# Nanobody design against a HEPN domain-containing protein

The target is a HEPN domain-containing protein from Thermoprotei.

Target sequence: MSSMSLIEVMQQRSRKFYEYALRALERGDYDMVMFMCEQAAQLRLKALLLRMLGFTPRSHQLRELLGTLLKTIERFGKPELAREVQNFVDEYREDLRALEEAYTGSRYLAGVYEEDASEAVRVVENLFKLIEVIENNVFS

Starting nanobody, numbered sequentially along the chain: QVQLVESGGALVQPGGSLRLSCAASGFSGKFYNIRWYRQAPGKEREWVAGMSAKDGSTSYEDSVKGRFTISRDDARNTVYLQMNSLKPEDTAVYYCNVELYRSYWGQGTQVTVSS

Computed backbone of the complex, before any changes:
């Protein structure tokens, strides 16, 4: 009888939210794309932090989770990898803010356009790529 | 600022060798998938060689296998393409590319193989 770890469950839920975001994008449901992308990102970040720290941070804010990740990587003795996290935050700062706003106030968002939703999907895809690099350099 | 700068392109005779360099700044290239592309006049850019960020494994386009070798020097943050047994059909502008969550391209360096 196999059981999945909490980390594996969070990773699978994150991928499902990402898949749902893609379907919502095809349907033109752009506010739902923003929400689903945020959930995919938050769960994936929390899964990585749980694996690194042994507990999940309380914050739901993507930029706070990324800040914690950066500091954690530095404490693991990998400052060049931590710089890549900083580069990601610097590149996507406004997109991360928009995703955070979608999570906290999604019912009041107006004027979410296809371009915004498409960018959110790209940000999540690129976050997943960054996290895979981190995992390969920290745990292997 | 993030930059890739290729160098080492030259005019060489058939059968000659060149070593191309691609220097990275503003990021650590070792975390990126690394690729060399080339573009001959009037043709589309084509992939030549790659090195995986995950395990360092290398791959090559069939026409260059055994002649070209991709490598990197993490201390210098630099990628290389060693090109041996050069042929006229290798004449092209050569570009280095790195990819993770974004793709960075150099400006290219001209390689001309001619008698």
């Amino acid at each position: 009888m196999s059981s999945m770890s909490l980390i594996e469950v969070m990773q699978q839920r994150s991928r499902k939210f990402y898949e749902y975001a893609l379907r919502a994008l095809e349907r033109g449901d752009y506010d739902m794309v923003m929400f689903m992308c945020e959930q995919a990102a938050q769960l994936r970040l929390k899964a990585l932090l749980l694996r690194m720290l042994g507990f999940t941070p309380r914050s739901h804010q993507l930029r706070e989770l990324l800040g914690t990740l950066l500091k954690t990587i530095e404490r693991f003795g990998k400052p060049e990898l931590a710089r890549e996290v900083q580069n990601f935050v610097d590149e996507y700062r406004e997109d991360l803010r928009a995703l955070e706003e979608a999570y906290t106030g999604s019912r009041y968002l107006a004027g979410v356009y296809e371009e915004d939703a498409s960018e959110a999907v790209r940000v999540v895809e690129n976050l997943f790529k960054l996290i895979e690099v981190i995992e390969n350099n920290v745990f292997s | 600022q993030v930059q890739l700068v290729e160098s080492g392109g030259a005019l060489v005779q058939p059968g000659g060798s060149l070593r191309l360099s691609c220097a990275a700044s503003g990021f650590s290239g070792k975390f990126y998938n690394i690729r060399w592309y080339r573009q001959a006049p009037g043709k589309e850019r084509e992939w030549v060689a790659g090195m995986s960020a995950k395990d360092g494994s290398t791959s090559y386009e069939d026409s260059v296998k055994g002649r070209f070798t991709i490598s990197r020097d993490d201390a210098r943050n630099t990628v290389y393409l060693q090109m041996n047994s050069l042929k006229p059909e290798d004449t092209a502008v050569y570009y280095c590319n790195v990819e993770l969550y974004r793709s960075y391209w150099g400006q290219g360096t001209q390689v001309t193989v001619s008698s």

All structures here are computed, and so is every verdict on whether a change helps, harms or preserves binding; none is measured.

## Tyr32→His and Arg102→Tyr

What happens when the binder takes Tyr32→His in CDR1 and Arg102→Tyr in CDR3?

Predicted binding is much weaker, and the variant has no reliable pose. In the parent sequence, Tyr32 hydrogen-bonds to and packs against target Glu84, while Arg102 forms a salt bridge with target Glu91. The shorter histidine may not reach Glu84, and tyrosine has no charge to pair with Glu91, but the trial cannot separate these effects. Neither change is kept.

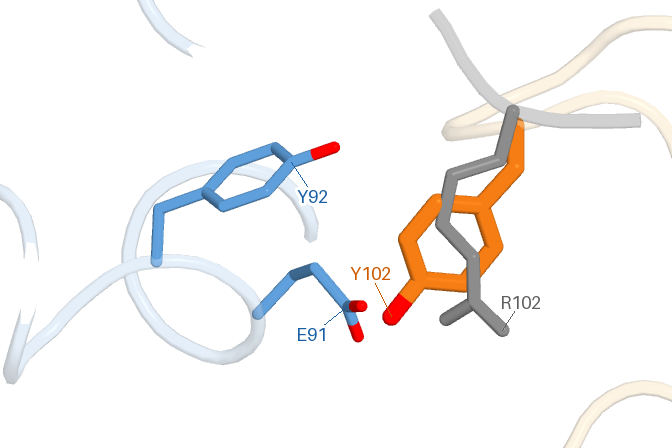
Arg102→Tyr near target Glu91 and Tyr92, overlaid on the parent pose, with the old side chain gray, the new one orange and target residues blue. In every panel, a dashed line is a polar contact in that particular model; the text goes by what most predictions agree on, which may be fewer bonds.

## Ser28→Pro and Arg102→Asn

How does the binder fare with Ser28→Pro in CDR1 and Arg102→Asn in CDR3?

The pair is strongly disfavored by the calculation. Binder Ser28 hydrogen-bonds to target Arg83 and, through its backbone, to Glu84. Proline has neither a hydroxyl nor a backbone NH, so it could disrupt both bonds, and asparagine offers target Glu91 less surface than arginine. The variant cannot be placed with confidence, and the parent sequence stays.

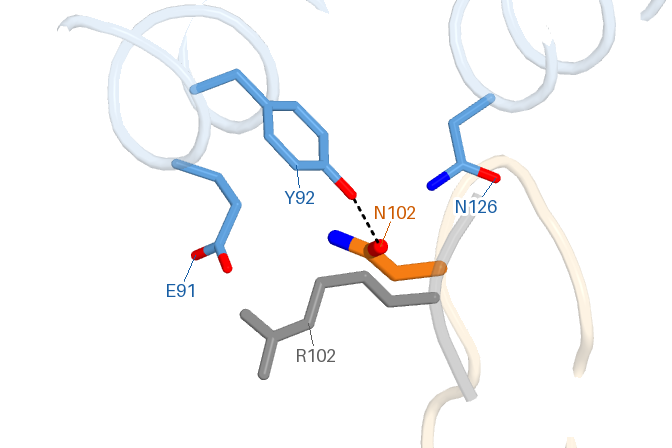
Arg102→Asn beside target Glu91, Tyr92 and Asn126.

## Ser28→Asp and Phe31→Leu

What do Ser28→Asp and Phe31→Leu, both in CDR1, do to the interface?

The modelled interface deteriorates sharply, leaving no dependable pose. Binder Phe31 lies against target Glu80, Leu81, Glu84, Val133 and Asn137, a broad patch that the smaller leucine may cover poorly. Aspartate at 28 could pair with target Arg83, but it also brings negative charge near Glu80 and Glu84. Both changes are dropped.

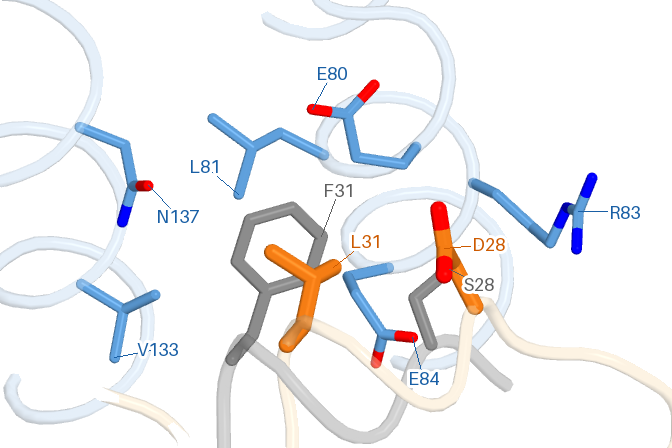
Ser28→Asp and Phe31→Leu with target Glu80, Leu81, Arg83, Glu84, Val133 and Asn137.

## Gly26→Asp and Tyr32→Arg

Is the design better or worse with Gly26→Asp and Tyr32→Arg in CDR1?

It is far inferior by the score. Binder Gly26 only grazes target Arg83 and Asn87, while Tyr32 rests on Glu84. On paper the new charges complement Arg83 and Glu84, yet no credible pose emerges. A flexible arginine may be a poor substitute for the ring, or the loop may need glycine's freedom. The parent sequence is unchanged.

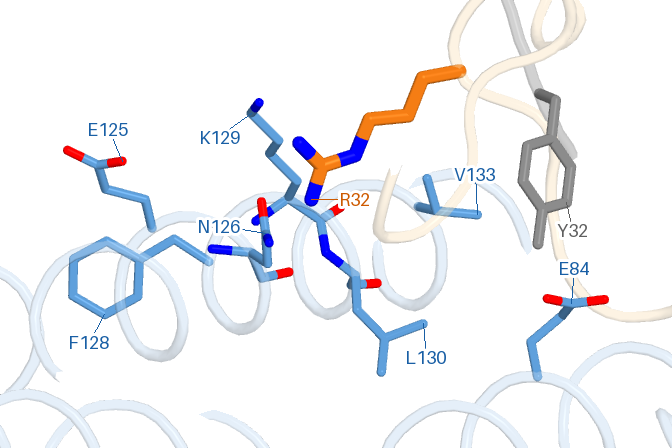
Tyr32→Arg overlaid on the parent pose, near target Glu84, Asn126, Lys129 and Val133.

## Gly26→Leu and Arg102→Ser

What follows from Gly26→Leu in CDR1 together with Arg102→Ser in CDR3?

Predicted binding is weaker. Leu26 makes a backbone hydrogen bond to target Asn87, which glycine only brushed. Ser102, however, scarcely reaches target Glu91, Tyr92 and Asn126, whereas arginine both packed and paired with Glu91.

Elsewhere, binder Leu100 gains packing on target Glu84 as Phe31 loses it, and binder Tyr104 gains a hydrogen bond to Glu91. These gains may not repay the lost coverage at 102, although neither change is tested alone. The pair is set aside.

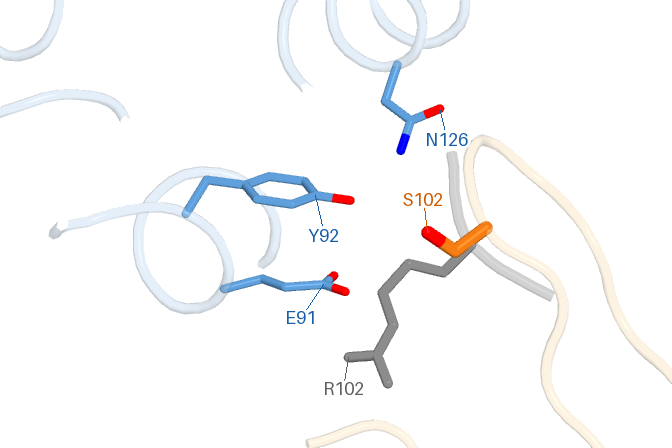
Arg102→Ser facing target Glu91, Tyr92 and Asn126.

## Ser28→Tyr and Leu100→Glu

How does the calculation treat Ser28→Tyr in CDR1 with Leu100→Glu in CDR3?

It disfavors them heavily and finds no trustworthy pose. Tyrosine may be too bulky for the spot where binder Ser28 bonds to target Arg83 and Glu84. Binder Leu100 packs on target Lys129 and Val133. Glutamate might suit the lysine, but placing a charge against valine is likely to be costly. Neither change carries forward.

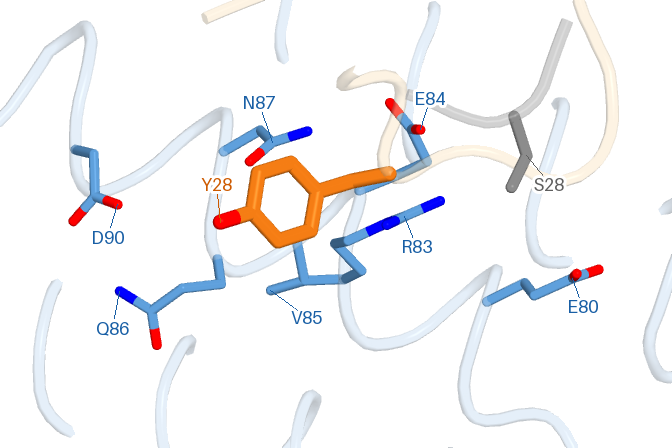
Ser28→Tyr overlaid on the parent pose, among target Glu80, Arg83, Glu84 and Asn87.

## Phe31→Tyr and Tyr32→Phe

What if the neighboring CDR1 rings trade places, through Phe31→Tyr and Tyr32→Phe?

The swap is predicted to be highly deleterious, and the binder's placement becomes uncertain. Position 32 loses the hydroxyl available for bonding to target Glu84. Position 31 gains one at a patch that includes nonpolar target Leu81 and Val133, where it may be crowded or lack a partner. Keeping both residues aromatic is not enough, and the parent sequence stands.

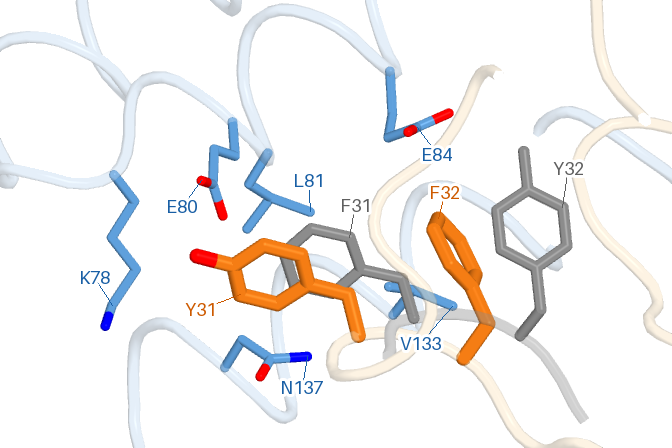
Phe31→Tyr and Tyr32→Phe with target Glu80, Leu81, Glu84 and Val133.

## Phe27→Trp and Phe31→Glu

Where do Phe27→Trp and Phe31→Glu in CDR1 leave the design?

Predicted binding is far weaker, with no convincing pose. Binder Phe27 has only glancing contact with target Arg83, Glu84 and Asn87, so a larger ring might matter more to the loop's shape. Glutamate at 31 removes the ring from target Leu81 and Val133 and puts an acid beside Glu80 and Glu84, where repulsion is plausible. Both changes are discarded.

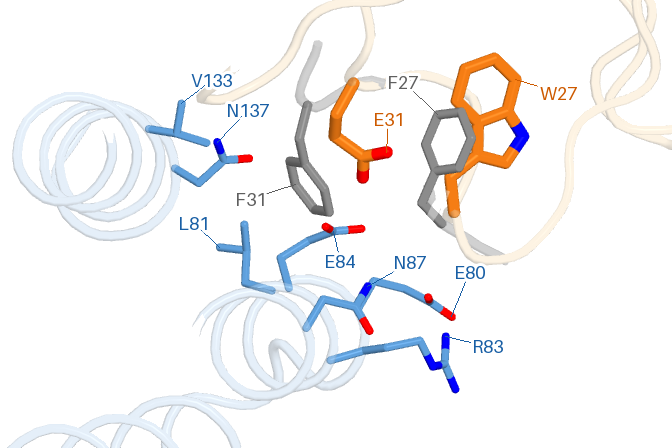
Phe27→Trp and Phe31→Glu near target Glu80, Leu81, Arg83, Glu84, Asn87 and Val133.

## Phe27→Thr and Tyr101→Ile

What is the effect of Phe27→Thr in CDR1 and Tyr101→Ile in CDR3?

The modelled interface deteriorates severely. Binder Tyr101 packs against target Asn87, Phe88, Tyr92 and Asn126, and its backbone hydrogen-bonds to Asn126. Short, branched isoleucine probably cannot span these residues as a flat ring does. Threonine may also remove support that Phe27 gives its own loop. No reliable pose confirms either idea, and the parent sequence is retained.

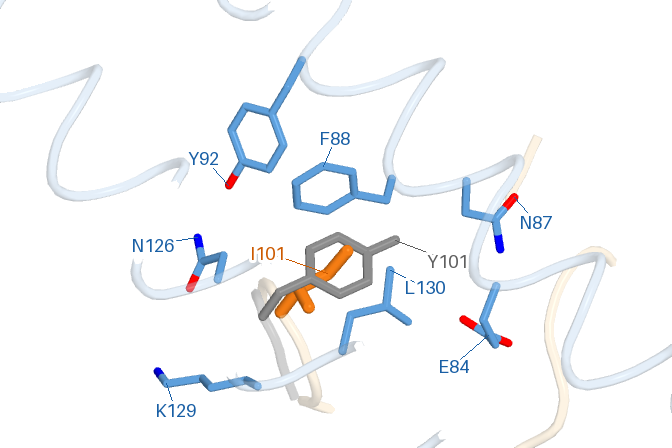
Tyr101→Ile with target Asn87, Phe88, Tyr92 and Asn126.

## Gly26→Ser and Phe31→Asn

How do the CDR1 changes Gly26→Ser and Phe31→Asn compare with the parent sequence?

The variant is much inferior by the score and has no well-defined pose. Serine adds little bulk at binder position 26, which only skirts the target. Asparagine is small and polar, a likely mismatch for the surface of target Leu81 and Val133 that Phe31 covers. That makes position 31 the stronger suspect, though this is unproven. Neither change is kept.

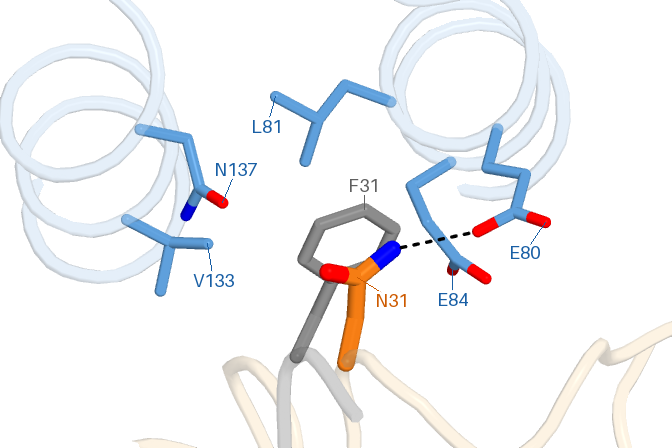
Phe31→Asn beside target Glu80, Leu81, Glu84, Val133 and Asn137.

## Tyr101→Trp and Arg102→Tyr

What happens when CDR3 takes Tyr101→Trp and Arg102→Tyr?

The modelled interface improves. Binder Trp101 keeps tyrosine's packing on target Asn87, Phe88, Tyr92 and Asn126, along with the backbone bond to Asn126. It also reaches Glu91 and Leu130 and hydrogen-bonds to Glu84. A larger ring with an NH donor plausibly suits this mix of nonpolar and acidic residues.

Binder Tyr102 still packs on target Glu91, with a hydrogen bond replacing the salt bridge. Its acceptance here casts suspicion on Tyr32→His in the first trial, although the neighbor at 101 now differs. Both changes enter the parent sequence, and they share the credit.

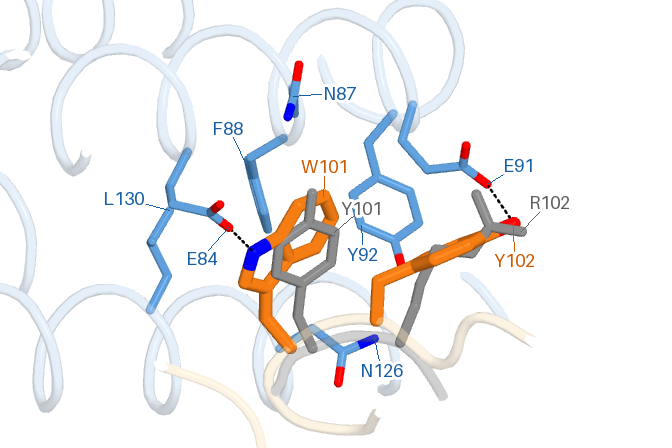
Tyr101→Trp and Arg102→Tyr with target Glu84, Phe88, Glu91, Tyr92, Asn126 and Leu130.

## Gly29→Ala and Tyr102→Arg

How does the design respond to Gly29→Ala in CDR1 and Tyr102→Arg in CDR3?

Predicted binding becomes much weaker, even though binder Arg102 restores the salt bridge to target Glu91. Tyrosine's packing there is gone, binder Leu100 leaves target Val133, and binder Trp101 loses its hydrogen bond to Glu84. Position 29 has no lasting target contact as either glycine or alanine, so any effect it has is probably on loop shape. The parent sequence keeps Gly29 and Tyr102.

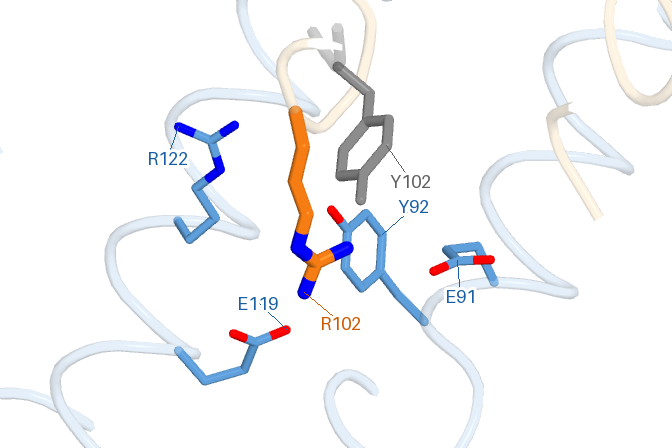
Tyr102→Arg near target Glu91, Tyr92, Glu119 and Arg122, with the parent overlaid on the variant's pose.

## Tyr32→Asn and Leu100→Glu

What comes of combining Tyr32→Asn in CDR1 with Leu100→Glu in CDR3?

The combination is predicted to be strongly deleterious, and no confident placement is found. Asparagine can form hydrogen bonds, but it lacks the reach and ring surface that binder Tyr32 presents to target Glu84. Glutamate again replaces a nonpolar contact on target Val133 with a charge. Either could be responsible, and both are dropped.

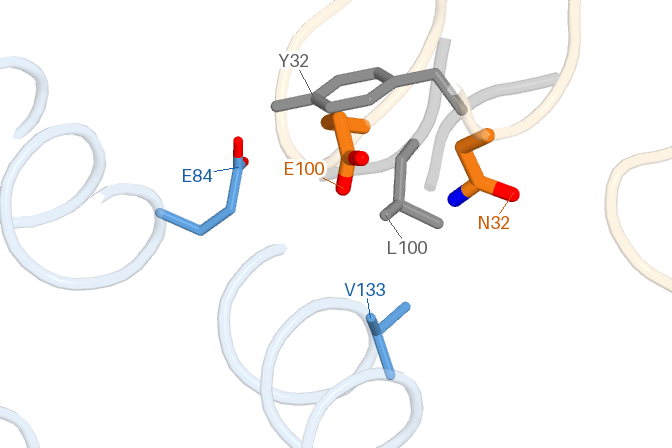
Tyr32→Asn and Leu100→Glu overlaid on the parent pose, beside target Glu84 and Val133.

## Gly29→Ala and Asn33→Asp

What does the calculation make of Gly29→Ala and Asn33→Asp in CDR1?

It disfavors them by a wide margin. Neither binder position steadily touches the target before or after, so direct contacts do not explain the result. Elsewhere, binder Ser28 loses its bond to target Arg83, Trp101 its bond to Glu84, and Leu100 its packing on Val133, while Tyr102 gains packing on target Arg122. Gly29→Ala has now appeared in two large declines, hinting that the loop needs glycine's flexibility. The parent sequence stays as it is.

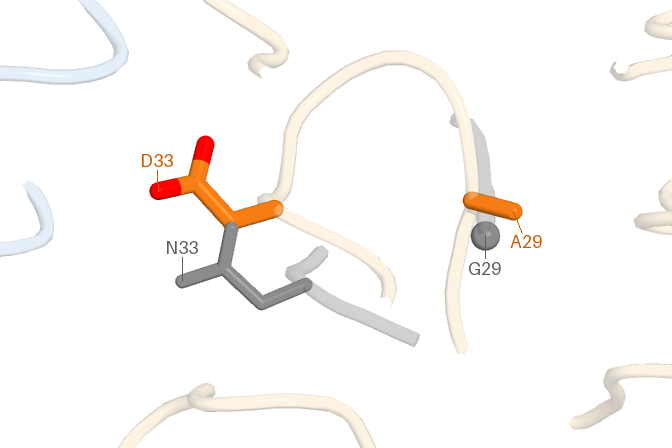
Gly29→Ala and Asn33→Asp, with no target residue near enough to be drawn.

## Ser28→Gly and Leu100→Tyr

How does the binder fare with Ser28→Gly in CDR1 and Leu100→Tyr in CDR3?

It is far inferior by the score, with no dependable pose. Glycine removes the hydroxyl with which binder Ser28 can bond to target Arg83, and it may loosen the loop. Tyrosine may be too large or too rigid where binder Leu100 meets target Val133. Neither change is adopted.

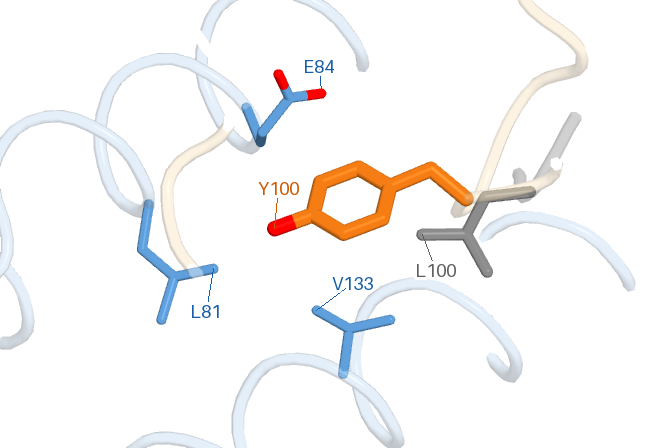
Leu100→Tyr near target Leu81, Glu84 and Val133.

## Ser28→Thr and Tyr102→Met

What is the result of Ser28→Thr in CDR1 with Tyr102→Met in CDR3?

Predicted binding is stronger. Binder Thr28 keeps a small hydroxyl side chain and both of serine's hydrogen bonds, to target Arg83 and Glu84. Met102 gives up the hydrogen bond to target Glu91 but packs on both Glu91 and Tyr92, suggesting that coverage matters more here than polar pairing.

Binder Trp101 gains packing on target Glu84, Lys129 and Val133, while losing its Asn87 contact and its hydrogen bond to Glu84. Binder Leu100 leaves Val133. Those last two losses also occurred in both Gly29→Ala trials, so alone they probably do not explain those declines. Both changes join the parent sequence, with their separate contributions unknown.

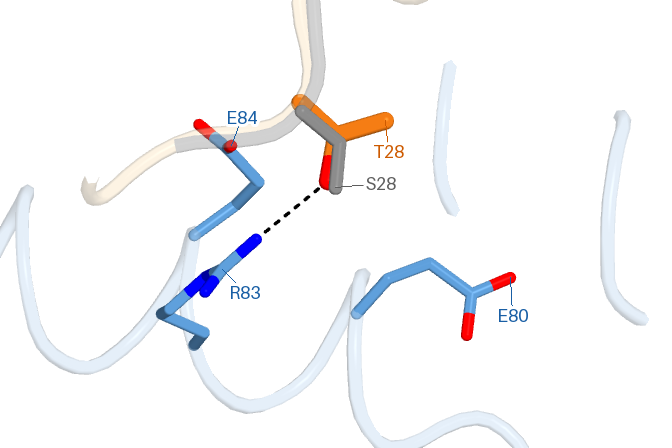
Ser28→Thr with target Glu80, Arg83 and Glu84.

## Phe27→Leu and Phe31→His

What do Phe27→Leu and Phe31→His in CDR1 do to the design?

The modelled interface deteriorates greatly, and the pose is no longer reliable. Histidine keeps a ring at binder position 31, but a smaller, more polar one that may poorly replace phenylalanine on target Glu80, Leu81, Glu84 and Val133. Phe27 hardly meets the target, though leucine there could alter the loop. The parent sequence keeps both phenylalanines.

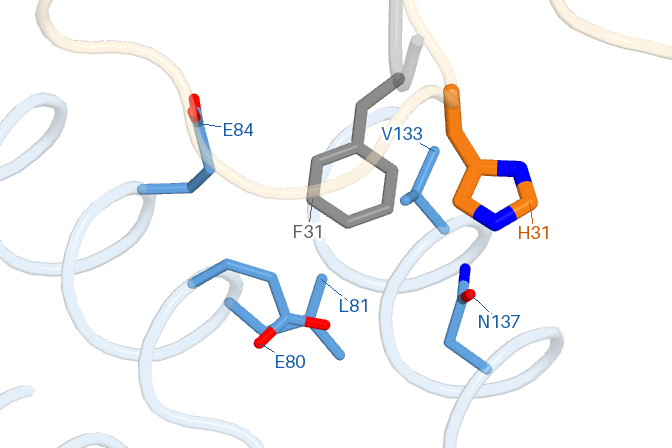
Phe31→His overlaid on the parent pose, near target Glu80, Leu81, Glu84, Val133 and Asn137.

## The resulting design

The best design overall differs from the start by Ser28→Thr, Tyr101→Trp and Arg102→Met. It is far superior by the score, and its interface is predicted with confidence.

Final nanobody sequence: QVQLVESGGALVQPGGSLRLSCAASGFTGKFYNIRWYRQAPGKEREWVAGMSAKDGSTSYEDSVKGRFTISRDDARNTVYLQMNSLKPEDTAVYYCNVELWMSYWGQGTQVTVSS

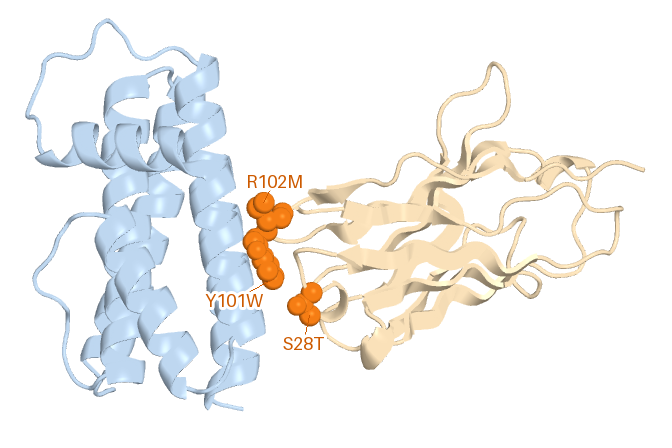
The whole final complex, with the target pale blue, the binder pale orange and the side chains that differ from the start as orange spheres.

## What this target wants from a binder

The predictions favor a binder that meets the target's helices through CDR1 and CDR3. In CDR1, they favor a small hydroxyl residue at 28, bonding to target Arg83 and Glu84; phenylalanine at 31, covering Glu80, Leu81, Glu84 and Val133; and tyrosine at 32, packing on and bonding to Glu84. The backbone of binder Gly26 adds a bond to target Asn87.

In CDR3, they favor leucine at 100 against target Lys129, and a large aromatic at 101, where tryptophan spans Glu84, Asn126, Lys129, Leu130 and Val133 and keeps a backbone bond to Asn126. Position 102 appears to want a long side chain that packs on target Glu91 and Tyr92, as methionine does, and needs no salt bridge.

The predictions argue against replacing binder Phe31 or Tyr32, even conservatively, against acidic or bulky residues at 28 and 100, and against short side chains at 101 and 102. They also favor leaving Phe27 and Gly29 alone, despite their minimal target contact. Every trial paired two changes, so each of these preferences remains an inference.